Nanobody substitutions against a DUF2007 domain

This site on a DUF2007 domain-containing protein from Flavobacteriales mixes water-avoiding and charged side chains. Leucine, alanine and valine lie among acids and lysines on a largely helical surface, so a binder must cover nonpolar patches while accommodating the charges beside them. Structures and binding effects here are model predictions, and experiments might show something different.

Target: MNTSEYSKIYEGNFVLITRIKSELESNGINPIIKDEGESQRLAGYGSLNQGFQEIYVNNEELDKALAIVEVVKAEMEADS

Starting nanobody: QVQLVESGGGLVQAGGSLRLSCTASGRTSGLRMMAWFRQAPGKEREFLATVIVRDGEAYYMDSVKGRFTISRDKGKNTVYLQMDSLKPEDTAVYYCTAKEGPYGEFDYWGQGTQVTVSS

Predicted complex (target, then binder):
């Protein structure tokens, strides 16, 4: 997988990441989720960023993924 | 580098319609999407709808789906928001926005146009 072909589109807590991931997959987009805190926990370090994750998508899907993220973000804000 | 100018706002009776326009000028070739937000007095800005510049696909908040339509004039860097079945709670300043970067907030914002829906 060529990492120069991927872009970060979102970062946030597990709840936000899970909903965005689900919506992207429903639209045929398979994102990559990075959990920086998990790497630190597996290496034996604590992390203040527990539950903080990042979403990456292939640049070919970038524009559609960004639009989906904006809708999901806005819907979650409306539900709070 | 990019300037957005909204127009078409005004006063309308409940149940009526308005069509907002937004024209982008400057270095527009890098824009990925354009969107409409609104802000009612005392409330936070609210995303409404977005359109992808490359292919014209549109995405909507459920709250406006079926009443509002975002569209794009491919040749003129112009985005529209057709608002039908307007309600007093739609009263707000409407902002045109545009995004270049793949992450973060919308990069460019217009000055806004006032829409007032009387009961």
């Amino acid at each position: 997988m060529n990492t120069s072909e991927y872009s970060k589109i979102y970062e946030g807590n597990f709840v936000l990441i899970t909903r965005i991931k689900s919506e992207l997959e429903s639209n045929g987009i398979n994102p990559i989720i990075k959990d920086e805190g998990e790497s630190q926990r597996l290496a034996g370090y604590g992390s203040l960023n527990q539950g903080f994750q990042e979403i990456y998508v292939n640049n070919e899907e970038l524009d559609k993924a960004l639009a989906i993220v904006e809708v999901v973000k806005a819907e979650m804000e409306a539900d709070s | 580098q990019v300037q957005l100018v909204e127009s078409g706002g005004g006063l309308v009776q409940a149940g009526g319609s308005l069509r907002l326009s937004c024209t982008a000028s400057g270095r527009t070739s890098g824009l990925r999407m354009m969107a409409w937000f609104r802000q009612a007095p005392g409330k936070e800005r609210e995303f409404l709808a977005t359109v992808i510049v490359r292919d014209g696909e549109a995405y909507y908040m459920d709250s406006v789906k079926g009443r509002f339509t975002i569209s794009r004039d491919k040749g003129k860097n112009t985005v529209y928001l057709q608002m039908d079945s307007l309600k007093p709670e739609d009263t707000a300043v409407y902002y045109c926005t545009a995004k270049e970067g793949p992450y973060g907030e919308f990069d460019y914002w217009g000055q806004g146009t006032q829409v007032t829906v009387s009961s």

Numbering is sequential along each chain, without antibody-specific conventions. Initially, the binder's CDR1 and CDR2 loops meet the target helix around D63 and A67, framework residues cover target E70 to E75, and CDR3 reaches the target strand at K8 to Y10. Every substitution is in the binder, and each mutant is built on and compared with the best design so far.

The first mutant combines M to F at position 33 in CDR1 with K to L at 99 and P to S at 102 in CDR3. Predicted affinity falls sharply. Binder M33 had rested on target L66 and A67, P102 on L62, and K99 near L66 and E70. No reliable pose remains, so the responsible substitution is unclear.

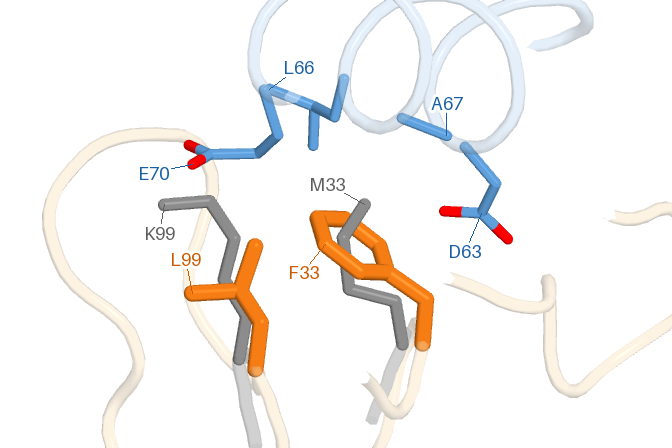
M33F and K99L near target D63, L66, A67 and E70, with old side chains gray, new ones orange and target residues blue. Each close-up shows one of several predicted models, with close polar atoms joined by dashes; the text follows the consensus of the predictions, so the two can differ.

With I to V at position 52 in CDR2, predicted affinity holds about level. The shorter side chain keeps target D63 but lets go of K64 and A67, suggesting that those contacts contribute little. Isoleucine stays.

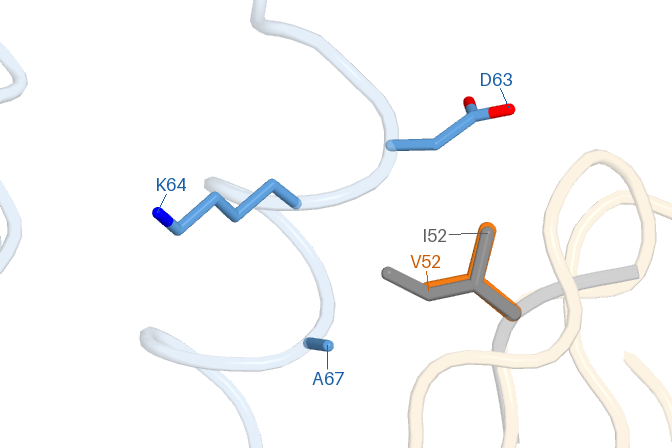
I52V beside target D63, K64 and A67.

Y to S at position 59 in CDR2, with G to S at 104 in CDR3, underperforms severely in silico and yields no trustworthy pose. Serine removes a ring that covered target A67, while binder G104 had only grazed E70. Lost packing or lost glycine flexibility could be responsible.

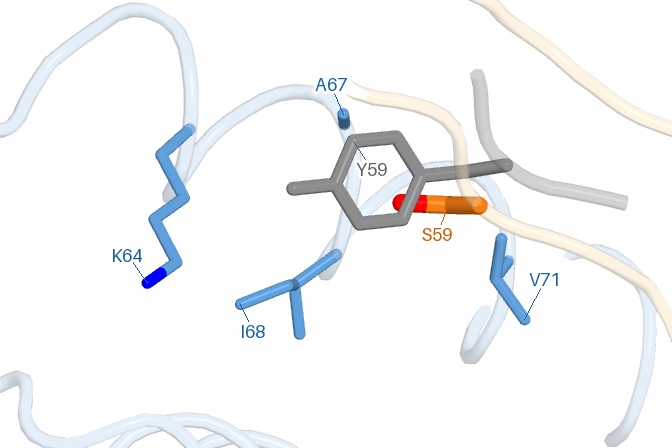
Y59S with target K64, A67, I68 and V71.

P to W at position 102 weakens the modelled interaction. Tryptophan keeps target L62 and adds L66, and binder M33 gains target E70. These extra contacts do not explain the decline, though the bulky ring may fit the loop poorly.

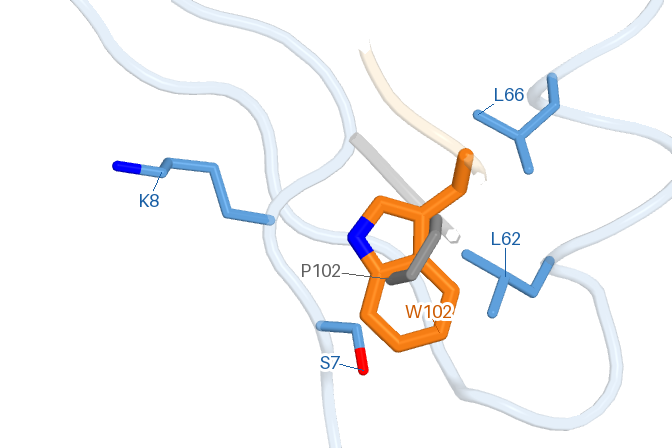
P102W near target S7, K8, L62 and L66.

Y to F at position 59 is expected to enhance affinity. Tyrosine lay against target A67, whereas phenylalanine also reaches K64 and I68. Binder E57 gains a salt bridge to target K64, and binder D62 meets target E75. Removing the hydroxyl probably lets the ring settle onto this nonpolar patch. F59 is carried forward.

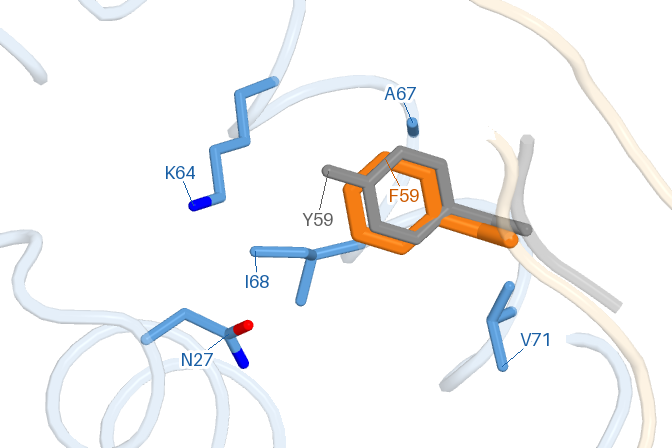
Y59F among target N27, K64, A67, I68 and V71.

Pairing P to A at position 102 with Y to F at 103 in CDR3 improves the modelled interface. Alanine retains target L62, and the ring at 103 extends its contact from target K8 and I9 to Y10 and E11, although binder K99 loses a salt bridge to target E70. Closer packing along the strand may explain the gain, but neither substitution is isolated. Both are kept.

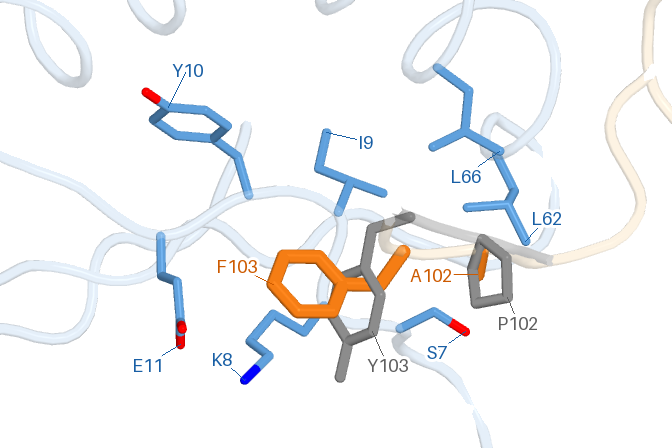
Y103F and P102A near target S7 to E11, L62 and L66.

R to D at position 32 in CDR1 and E to F at 57 in CDR2 together make the modelled interaction much weaker, leaving no dependable pose. Binder R32 had formed a salt bridge with target D63, and binder E57 with target K64. Both partners are removed, and the new aspartate would plausibly repel D63.

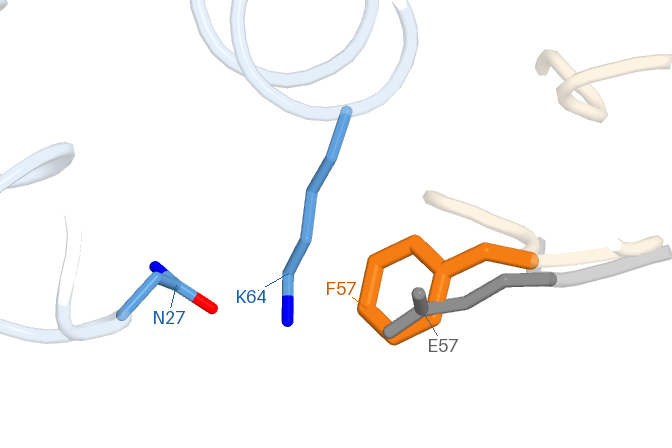
E57F laid onto the earlier design's pose, with target N27 and K64.

Predicted affinity falls with F to Y at position 59 and F to W at 103. Tyrosine loses target K64, and binder E57 loses its salt bridge there, echoing the earlier comparison at 59. Tryptophan keeps target K8, I9 and E11 but drops Y10, so either ring may contribute.

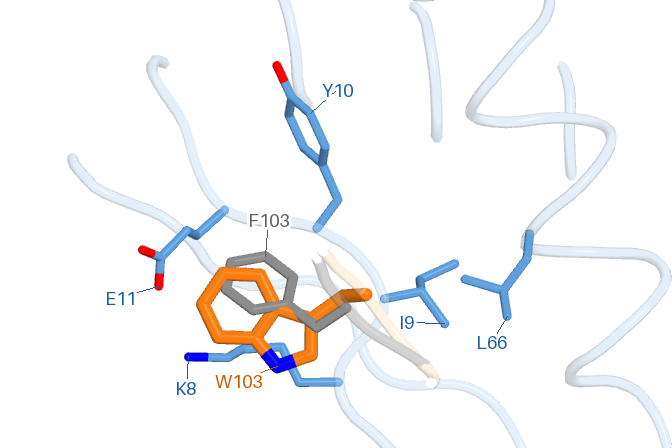
F103W beside target K8 to E11 and L66.

I to H at position 52 plus G to N at 104 is expected to reduce affinity greatly. Isoleucine had lain across target D63, K64 and A67, and glycine at the edge of E70. A polar ring or a stiffer loop might disturb the fit, but the pose is too uncertain to tell.

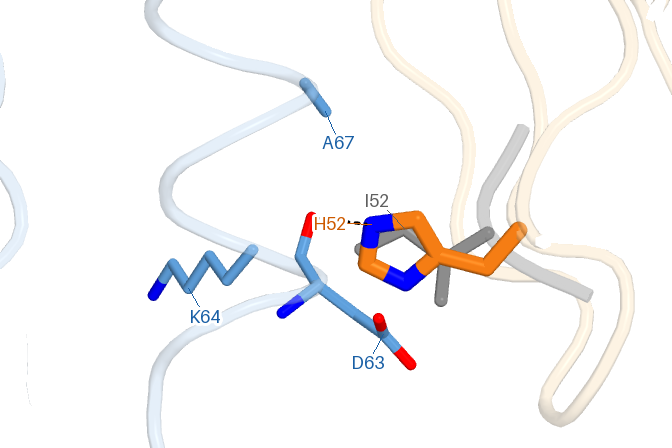
I52H with target D63, K64 and A67.

The modelled interface deteriorates with G to L at position 104 and F to Y at 106, both in CDR3. Leucine only brushes target I9, Y10, V69, E70 and K73, tyrosine stays on E70, and binder I52 slips off target A67. The added bulk seems to bring no firm packing.

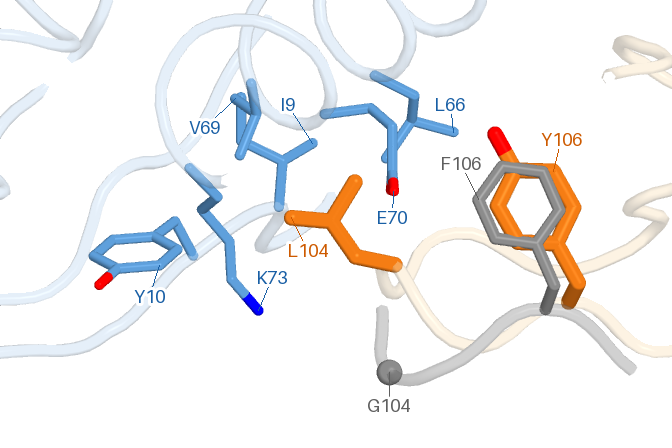
G104L and F106Y near target I9, Y10, L66, V69, E70 and K73.

A mutant with T to F at position 50 in CDR2, F to W at 59 and F to D at 103 shows a steep drop in predicted affinity and no credible pose. Binder T50 and F59 both touched target A67, where larger rings may collide. Aspartate also replaces the strand-covering ring with a charge near target E11.

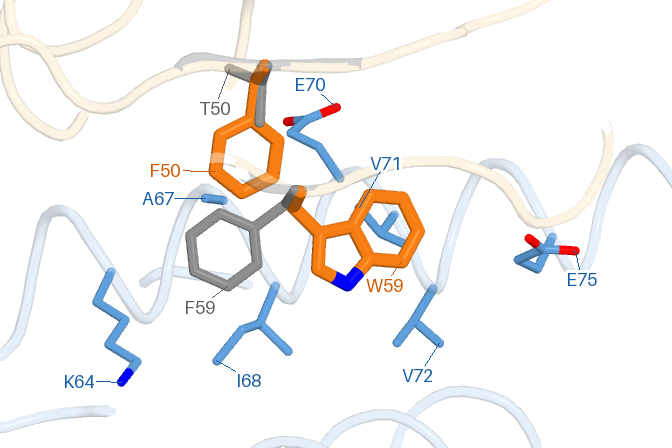
F59W and T50F laid onto the earlier design's pose, along the target helix from K64 to E75.

Combining M to I at position 33 with G to S at 101 and A to I at 102 in CDR3 makes the modelled interaction stronger. Binder I33 keeps target L66 and A67, S101 still just skims L66, and I102 spans target L62 and I9. That nonpolar link between helix and strand is a plausible, unisolated cause. Binder R32, I52 and F103 lose target L62, A67 and E11 respectively. All three substitutions are carried forward.

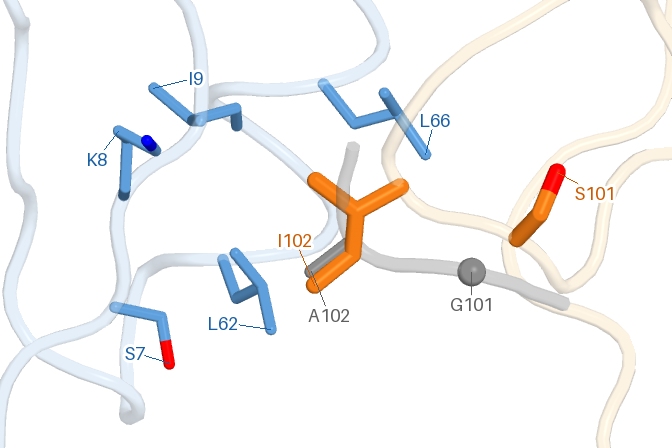
A102I and G101S near target S7, K8, I9, L62 and L66.

F to A at position 103 with F to K at 106 underperforms in silico. The rings had covered target K8 to Y10 and E70, and neither replacement holds a steady contact, even though lysine could pair with an acid. Binder F59 also loses target I68. A restored salt bridge from binder K99 to target E70 apparently cannot compensate.

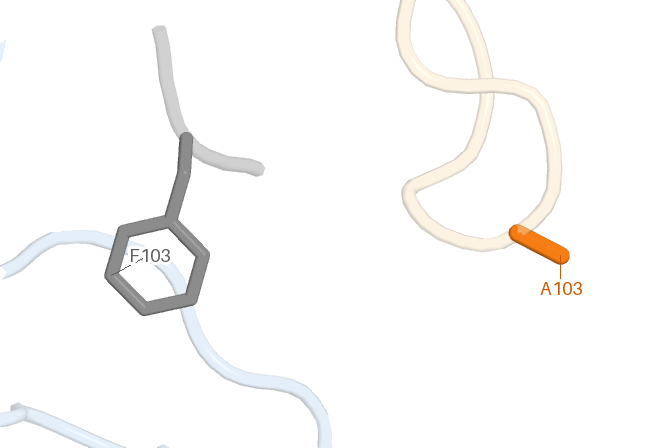
F103A, with the old binder laid onto the new pose and no target residue close enough to draw.

K to R at position 99 leaves predicted affinity essentially unchanged. Lysine hardly reached target E70, whereas arginine forms a salt bridge with it and leans on L66. Binder F103 regains target E11, but I102 loses target I9, perhaps offsetting the gains. Lysine stays.

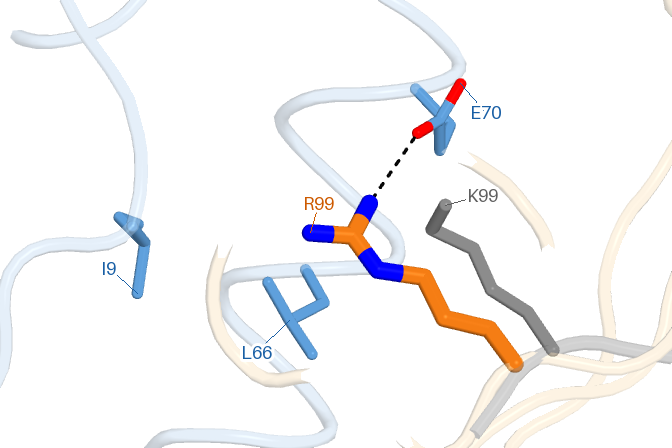
K99R with target I9, L66 and E70.

I to F at position 102 and F to Y at 106 are together expected to reduce affinity. The ring at 102 keeps target L62 but trades I9 for S7 and L66. Tyrosine adds a hydrogen bond to target E70 without rescuing the pair. Alongside the tryptophan result, this suggests that aromatic rings suit 102 poorly.

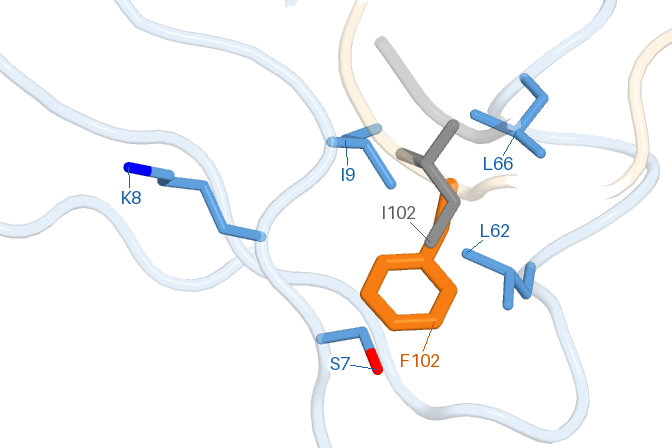
I102F near target S7, K8, I9, L62 and L66.

The modelled interaction gets weaker with F to L at position 59, G to A at 104 and F to L at 106. Binder L59 keeps target A67 and I68 but exchanges K64 for V71, while A104 and L106 make no lasting contact. Binder D62 loses its backbone hydrogen bond to target E75, and I102 loses target I9. Leucine may not replace a flat ring's coverage.

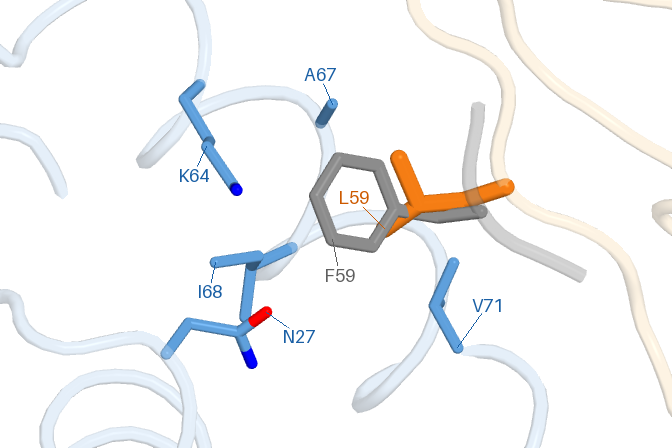
F59L among target N27, K64, A67, I68 and V71.

S to E at position 101 makes no appreciable difference in silico. Both side chains only graze target L66, so the position probably lies at the rim. Binder K99 regains its salt bridge to target E70 without evident benefit, and serine stays.

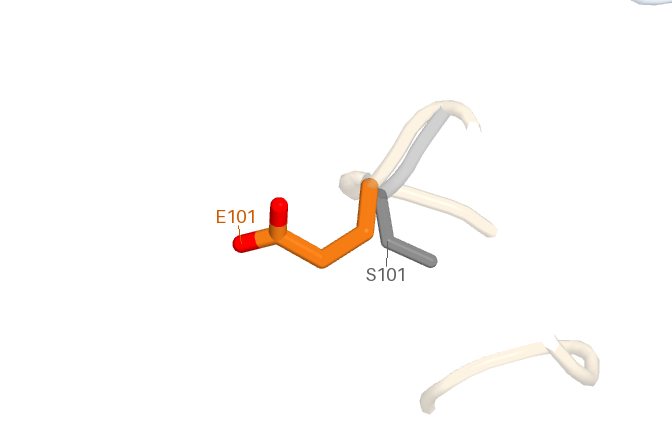
S101E, with no target residue close enough to draw.

With I to L at position 52, K to Y at 99 and F to N at 103, predicted affinity falls. Leucine preserves target D63 and K64, tyrosine settles on L66 and E70, and binder G104 gains a backbone hydrogen bond to target K73. Asparagine, however, has no stable contact with the strand, a likely though unisolated cause.

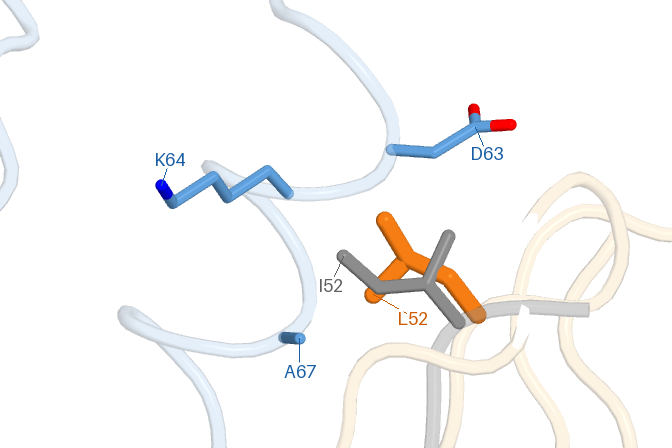
I52L beside target D63, K64 and A67.

The best design overall carries I33, F59, S101, I102 and F103. It far outperforms the start in silico, and its interface is predicted with confidence.

Final nanobody: QVQLVESGGGLVQAGGSLRLSCTASGRTSGLRIMAWFRQAPGKEREFLATVIVRDGEAFYMDSVKGRFTISRDKGKNTVYLQMDSLKPEDTAVYYCTAKESIFGEFDYWGQGTQVTVSS

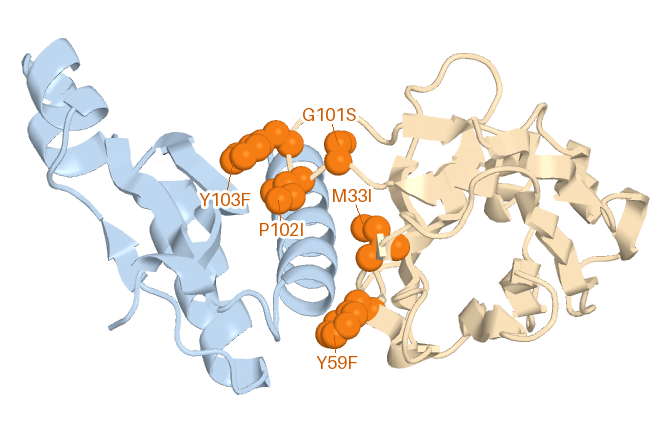
The final complex, with the target pale blue, the binder pale orange and side chains that differ from the start as orange spheres.

For this target, the predictions favor close nonpolar packing flanked by complementary charges. The clearest preference is phenylalanine over tyrosine at binder position 59, against target K64, A67 and I68. Evidence from combined substitutions supports phenylalanine at 103 on the strand, isoleucine at 102 between target I9 and L62, and phenylalanine at 106 against target E70. Binder I33 and T50 cover the area around target A67, isoleucine or valine serves at 52, and the untested framework residues F47 and M61 cover the helix around target A74.

The predictions also favor keeping binder R32 opposite target D63 and binder E57 opposite target K64, whereas a salt bridge to target E70 brings no clear gain. They argue against aromatic bulk at 102 and, more tentatively, against small or polar residues at 103, larger side chains at 50 and replacing glycine at 104.